Designing a minibinder against a bacterial DUF3127 domain-containing protein

The target, a DUF3127 domain-containing protein from bacteria, has the sequence: MYELSGTVKQIFEEKTFGSGFNVREFVVTTEADKYPQDICLQCVKEKVEMVNQLKEGEKVKVSFDLRGREYQGRYFVNLNAWKVESAGAGSDSSNNGDEPPPFDPSDEILDEEPPF

The starting minibinder has the sequence: SEELIKMLLELLIELYDARESGENVDEIIEALENIRPYLKKVFPSEEHLKYLEEGVDELIRLVKNKKFRDAIILAWYLLNKVEEYAEEQ

In silico complex, binder last:
């Protein structure tokens, strides 16, 4: 499983589609000295509540899964967040509070193809 | 059904391209309308079919309003649901 830490840059409007599918996306700017990255993650269904509690500018640590697919030479990836912790929220013991296995893009294919 | 999955993946490609260009709304809507008869053919469960058809209706609405980012999110969700329901059959 993967983790990243950063500052919430944007929280998108929650979408509830006709059959009760709930999704909410949010963007975290990663903590980096030289090359901060704007990483968009999504939560679905009951996990949307984690995002509903966030605010822009909040420092967070996000646990997520990578979902990926190839079709006709195009690569798609989705970052599915399943846990979000605020900096200073008290305890981070209910997740991989310590550094999880490093997030290494060498094993991954980014979603929405940069910039496609 | 593999054909339906292929159609949804092609739709996703068109949506990503439209997000960048702002164009091809009519072509995307036509592709969505072509998906409808395949849903009915593949999924006899009325509950599953209704769920997927509502998704297609919403996709069309989003595309008509050029909400391509939201449409991409929903299209991925529908693709996953199609795969899930097909596995259950």
């Amino acid at each position: 499983m993967y983790e990243l830490s950063g500052t919430v840059k944007q929280i998108f409007e929650e979408k509830t589609f006709g059959s009760g599918f709930n999704v909410r996306e949010f963007v975290v700017t990663t903590e980096a000295d030289k090359y901060p990255q704007d990483i968009c993650l999504q939560c679905v269904k009951e996990k949307v509540e984690m995002v509903n509690q966030l605010k822009e500018g909040e420092k967070v640590k996000v646990s997520f899964d990578l979902r990926g697919r190839e079709y006709q030479g195009r690569y798609f990836v989705n970052l599915n967040a399943w846990k979000v912790e605020s900096a200073g929220a008290g305890s981070d013991s209910s997740n991989n509070g310590d550094e999880p296995p490093p997030f290494d893009p060498s094993d991954e294919i980014l979603d929405e193809e940069p910039p496609f | 059904s593999e054909e339906l999955i292929k159609m949804l993946l092609e739709l996703l490609i068109e949506l990503y391209d439209a997000r960048e260009s702002g164009e091809n709304v009519d072509e995307i809507i036509e592709a969505l309308e072509n998906i409808r008869p395949y849903l009915k053919k593949v999924f006899p469960s009325e509950e599953h079919l209704k769920y997927l058809e509502e998704g297609v209706d919403e996709l069309i609405r989003l595309v008509k309003n050029k909400k391509f980012r939201d449409a991409i999110i929903l299209a991925w969700y529908l693709l996953n649901k199609v795969e899930e329901y097909a596995e259950e059959q």

Every structure and outcome here comes from a computed prediction of the interface, with no affinity measured.

Step 1. Q: The starting binder is the first template, meaning the best design so far. What does R69L + Y77F do to it?
A: The pair is predicted to weaken binding greatly and is dropped. In the binder's helix 4, R69 forms a salt bridge with target E25 and rests against target F12, while Y77 lies on target F21. Leucine removes the charge and phenylalanine the hydroxyl. Either loss could matter, and the variant cannot be placed reliably on the target.

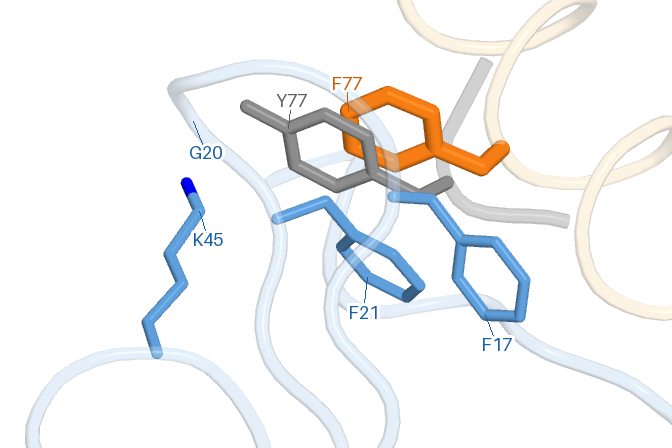
Binder change Y77F near target F17, F21 and K45, with the old side chain gray, the new one orange and target residues blue. Here and below, any dashes link polar atoms that lie close in one sampled model; a bond that most other predictions lack is treated as absent in the text.

Step 2. Q: How does the template respond to E58I + E83A?
A: The variant is expected to be a weaker binder and is set aside. Binder E58, in helix 3, touches target F17, and binder E83, in helix 4, pairs with target R69. Alanine cannot form that salt bridge, a plausible cost, though the new contacts are uncertain and the two changes are not separated.

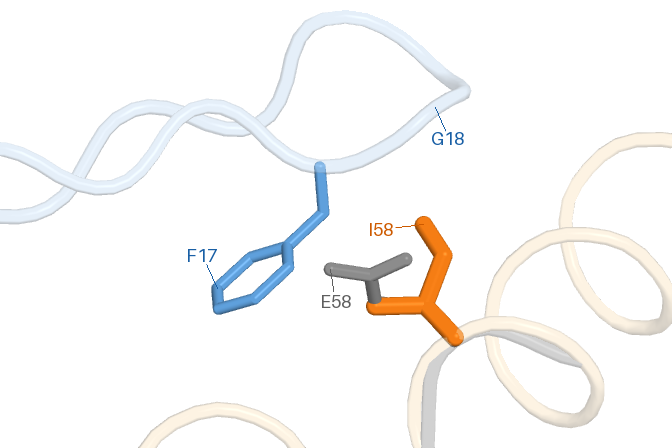
E58I beside target F17 and G18, with the variant laid onto the earlier design's pose.

Step 3. Q: What follows from R69L + K81Q, both in helix 4?
A: These changes are expected to reduce affinity, so the template stays. No dependable pose emerges. Since binder K81 has no consistent target contact in the template, suspicion falls on R69L, which again removes a polar partner for target E25.

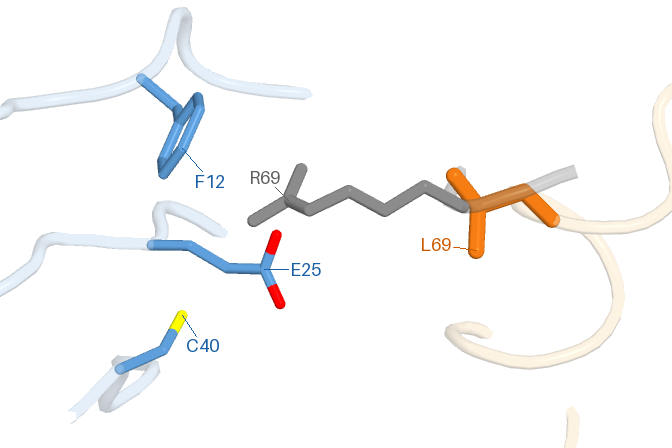
Binder change R69L with target F12, E25 and C40.

Step 4. Q: What is the effect of E54R + I73D?
A: The combination is predicted to be damaging and is discarded. Binder E54, in helix 3, makes no lasting contact, whereas binder I73, in helix 4, sits against target V23. A carboxylate probably suits that hydrophobic neighbour poorly, although the variant's position is too uncertain to confirm this.

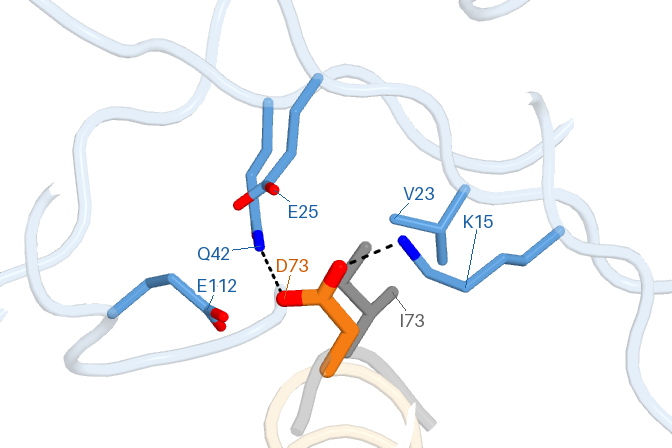
I73D among target K15, V23, E25 and Q42.

Step 5. Q: What happens with E83T alone?
A: It is predicted to weaken binding, and binder E83 stays. Threonine is short and uncharged, so it cannot reproduce the salt bridge to target R69. Even without a trustworthy pose, this single change suggests that an acid is useful at this point in helix 4.

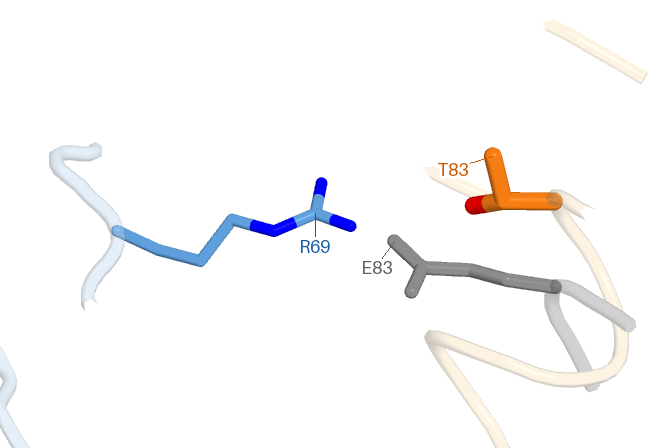
E83T next to target R69.

Step 6. Q: How does Y51K + L79M compare with the template?
A: The pair is predicted to be tolerated, with no clear gain, and is not adopted. In helix 3, binder Y51 touches target S19, while the lysine finds no steady partner. In helix 4, methionine packs against target R69, which binder L79 only grazes. The binder shifts, and its N80 gains a hydrogen bond to that arginine, so gains and losses may cancel.

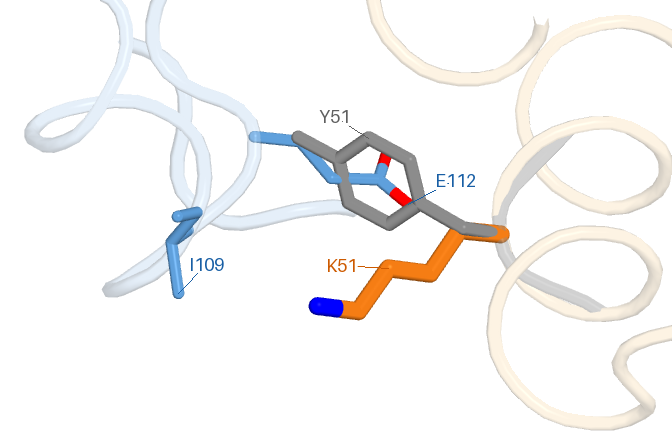
Y51K with target I109 and E112, the old binder laid onto the new pose.

Step 7. Q: What does I13G do in helix 1?
A: Affinity is expected to stay about the same, and the template is retained. Binder I13 lies against target Y71 and R74; glycine gives up that packing but makes a backbone hydrogen bond to target R74. As the pose moves, binder L12 reaches target F76 and binder W76 reaches target G68, which may compensate.

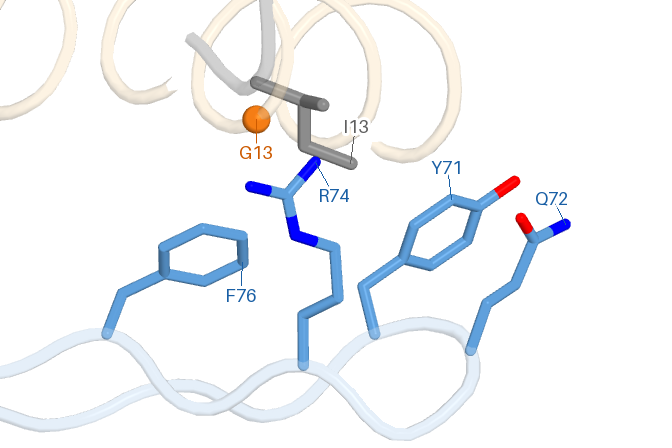
I13G near target Y71, R74 and F76.

Step 8. Q: What comes of I13M + R69H?
A: This variant is expected to be a much stronger binder and becomes the template. Binder M13 keeps the contacts with target Y71 and R74 and adds target F76, plausibly because its long, flexible side chain fits among aromatic rings. Binder H69 leaves target F12 and replaces the salt bridge to target E25 with a hydrogen bond and packing. The pose also shifts, bringing binder W76 onto target R67 and G68. Neither change can be credited alone.

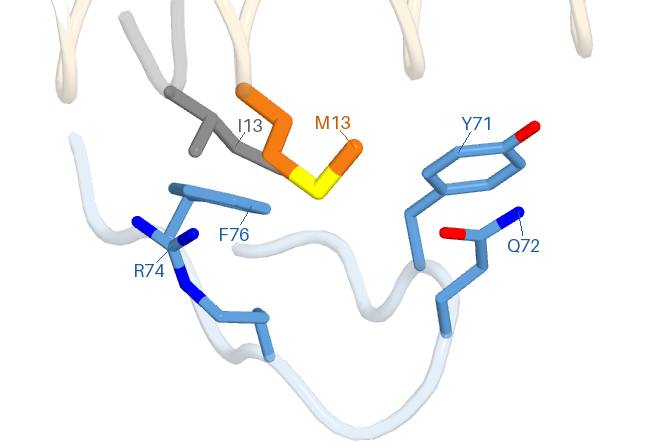
I13M near target Y71, R74 and F76.

Step 9. Q: How does Y16E + R61S fare?
A: It is predicted to leave binding about level and is not carried forward. In helix 1, binder E16 touches target F76 as the tyrosine does, and adds a salt bridge to target R74. In helix 3, serine loses only the glancing contact of binder R61 with target G18. The accompanying shift takes binder I73 off target E25 and Q42, perhaps offsetting the new bridge.

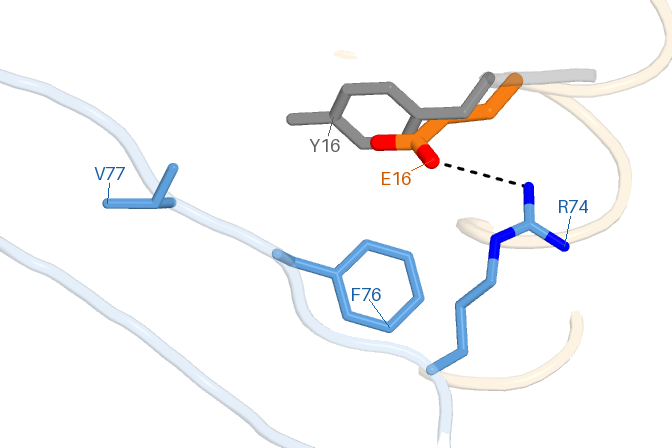
Y16E with target R74, F76 and V77.

Step 10. Q: What does Y16R do at the same position?
A: It is expected to reduce affinity sharply, so binder Y16 stays. The arginine still touches target F76 and hydrogen-bonds to the backbone of target Y75, but it puts a positive charge close to target R74. Given that glutamate is tolerated here in step 9, repulsion is a likelier cause than loss of the ring.

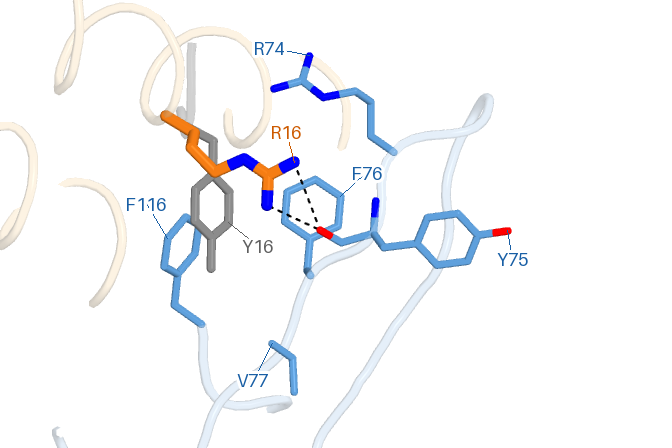
Y16R with target R74, Y75 and F76.

Step 11. Q: What is the result of D70E in helix 4?
A: The change is predicted to be tolerated without benefit, leaving the template as it is. Binder D70 touches target K15 and F17 and forms a salt bridge with the lysine. The longer glutamate keeps only the contact with target F17, which suggests that this bridge is dispensable.

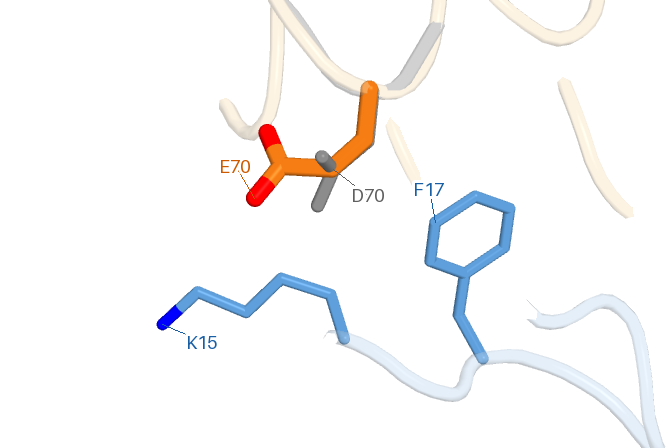
D70E beside target K15 and F17, the old binder laid onto the new pose.

Step 12. Q: How does E10K in helix 1 affect the design?
A: It is expected to enhance affinity and joins the template. Binder E10 both packs against target Y71 and hydrogen-bonds to it, while lysine keeps just the packing. These contacts do not explain the gain.

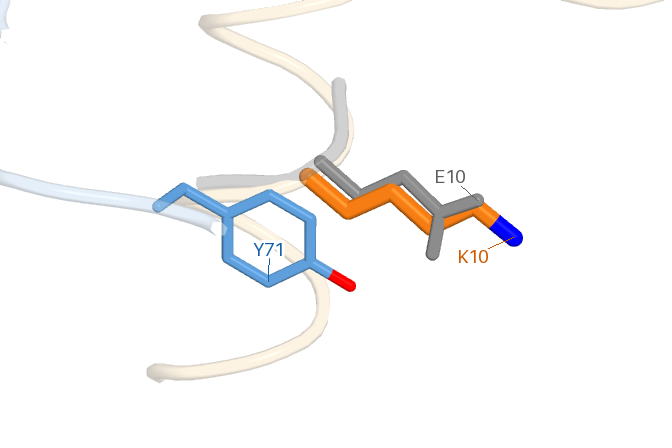
E10K next to target Y71.

Step 13. Q: What follows from K81V + E87W in helix 4?
A: The result is expected to be a weaker binder and is dropped. Valine removes the positive charge of binder K81 from near target K45 and only brushes target F21. Binder position 87 has no regular contact before or after. The pose shifts, however, and the cost may lie in lost packing of binder H69 on target E25 and binder W76 on target R67.

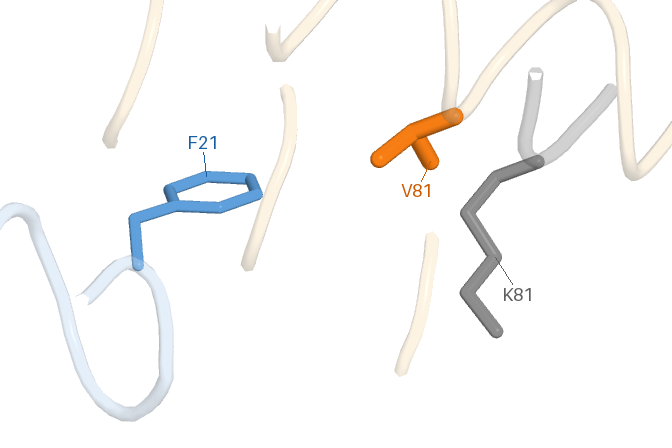
K81V near target F21.

Step 14. Q: What does E58D + N80D do?
A: Together they are predicted to strengthen binding, and both enter the template. Binder D58 keeps the hydrogen bond to the backbone of target G18 while giving up packing on target F17 and G18. Binder N80 only skims target R67, P115 and F116, whereas the similarly sized aspartate forms salt bridges with target R67 and R69. That charge pairing is a likely source of the gain, though N80D is not tested alone.

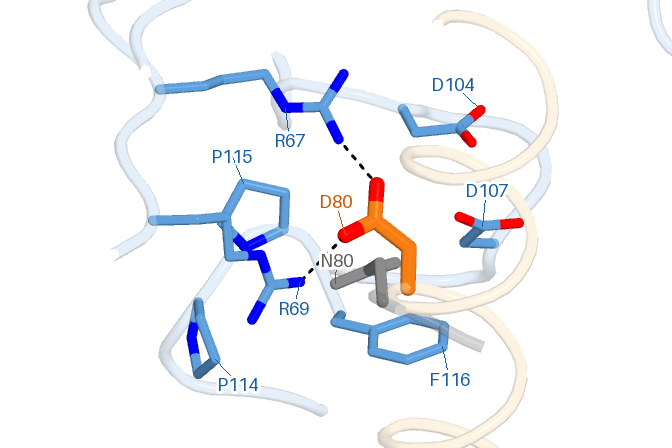
N80D with target R67, R69, P115 and F116.

Step 15. Q: How does the template respond to M13D + D70Y?
A: The pair is predicted to be severely damaging and is rejected. Binder D13 still touches target Y71 and F76, and exchanges packing on target R74 for a salt bridge and a backbone hydrogen bond. Binder Y70 loses the bridge to target K15 but adds contact with target V23. Since step 11 loses that bridge harmlessly, the cause may be a charge among the target's rings, the tyrosine's bulk, or both.

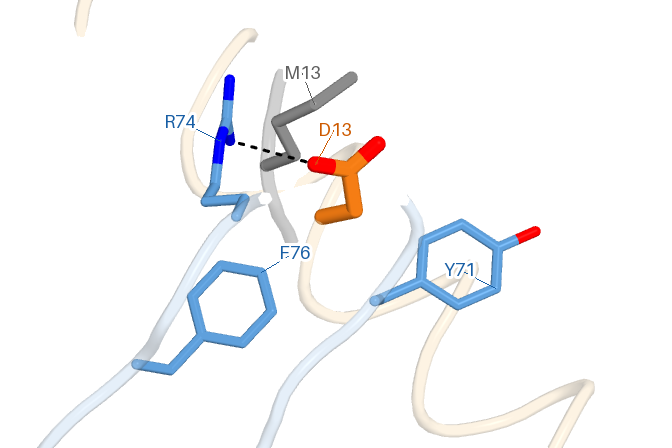
M13D among target Y71, R74 and F76.

Step 16. Q: What is the effect of K10R + D58T?
A: Predicted binding is essentially unchanged, and so the template stands. Arginine lies against target Y71 just as binder K10 does. Binder T58 trades the hydrogen bond to the backbone of target G18 for packing on target F17, possibly an even exchange.

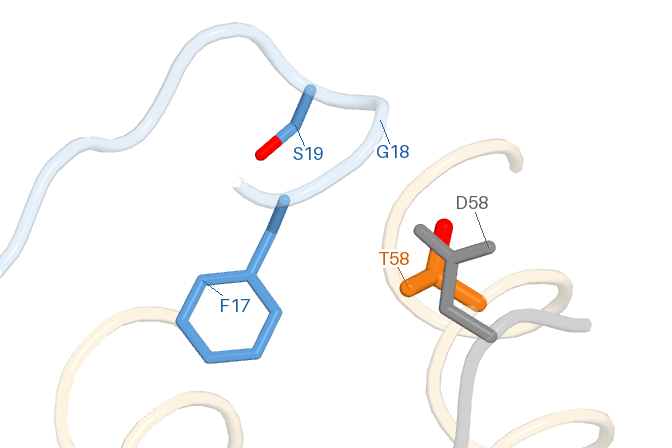
D58T beside target F17, G18 and S19.

Step 17. Q: What happens with M13E + E83Q?
A: The variant is expected to be a far weaker binder and is not kept. Binder E13 retains methionine's contacts with target Y71, R74 and F76 and adds a salt bridge to that arginine. Binder Q83 makes a hydrogen bond to target R69 in place of a salt bridge. Both changes are suspect: stripping water from an acid at position 13 may cost more than its bridge returns, and removing the charge at position 83 echoes step 5.

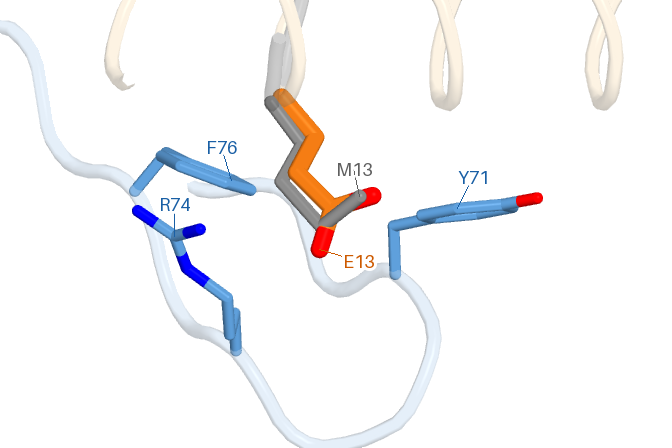
M13E among target Y71, R74 and F76.

Step 18. Q: What comes of G55Y + E83D?
A: The combination is predicted to be advantageous and becomes the template. Binder G55, in helix 3, has no stable contact, but tyrosine packs against target S19, F21 and F116 and hydrogen-bonds to target K45 and the backbone of target F116. Binder D83 preserves the salt bridge to target R69. In the shifted pose, binder F43 and H48 also meet target F116. The added surface probably helps, though the tyrosine's share is not isolated.

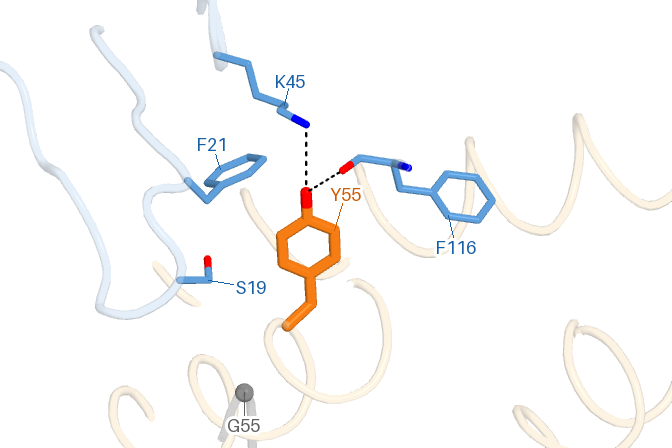
G55Y with target S19, F21, K45 and F116.

The best design overall is that of step 18, carrying E10K + I13M + G55Y + E58D + R69H + N80D + E83D. Its interface is modelled with confidence, and it is expected to be a much stronger binder than the starting design.

Its sequence is: SEELIKMLLKLLMELYDARESGENVDEIIEALENIRPYLKKVFPSEEHLKYLEEYVDDLIRLVKNKKFHDAIILAWYLLDKVDEYAEEQ

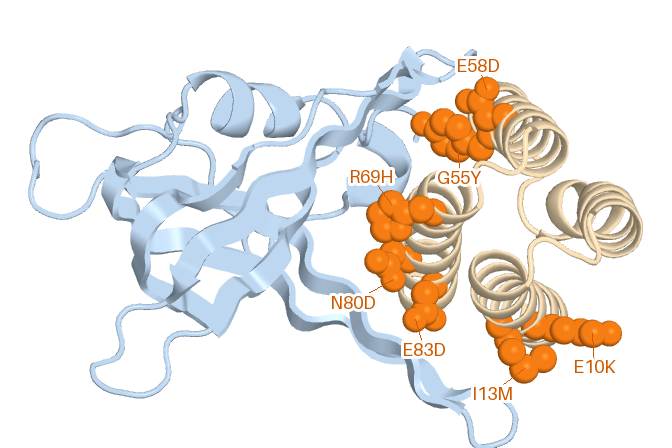
The whole final complex, with the target pale blue, the binder pale orange and side chains that differ from the start as orange spheres.

The predictions favor a binder whose helix 4 combines hydrophobic packing with well-placed acids. Binder I73 covers target V23, binder L74 and Y77 meet target F21, and binder W76 spans target R67 to R69 and F76 to N78; of these, L74 and W76 are never varied. Acids at binder positions 80 and 83 pair with target R69, and a hydrogen-bonding residue such as histidine at binder position 69 suits target E25.

In helix 1, they favor an uncharged residue at binder position 13, with methionine reaching target Y71, R74 and F76, and lysine or arginine at binder position 10, against target Y71. In helix 3, the favored design has tyrosine at position 55, linking target F21, K45 and F116, and a short polar residue at position 58, beside target F17 and G18.

The predictions argue most directly against arginine at binder position 16, near target R74, and against trading the acid at binder position 83 for threonine. On the evidence of paired changes, they also disfavor acids at binder positions 13 and 73 and leucine at binder position 69. A new salt bridge is no guarantee of better predicted binding, particularly where the charge replaces a well-packed nonpolar side chain.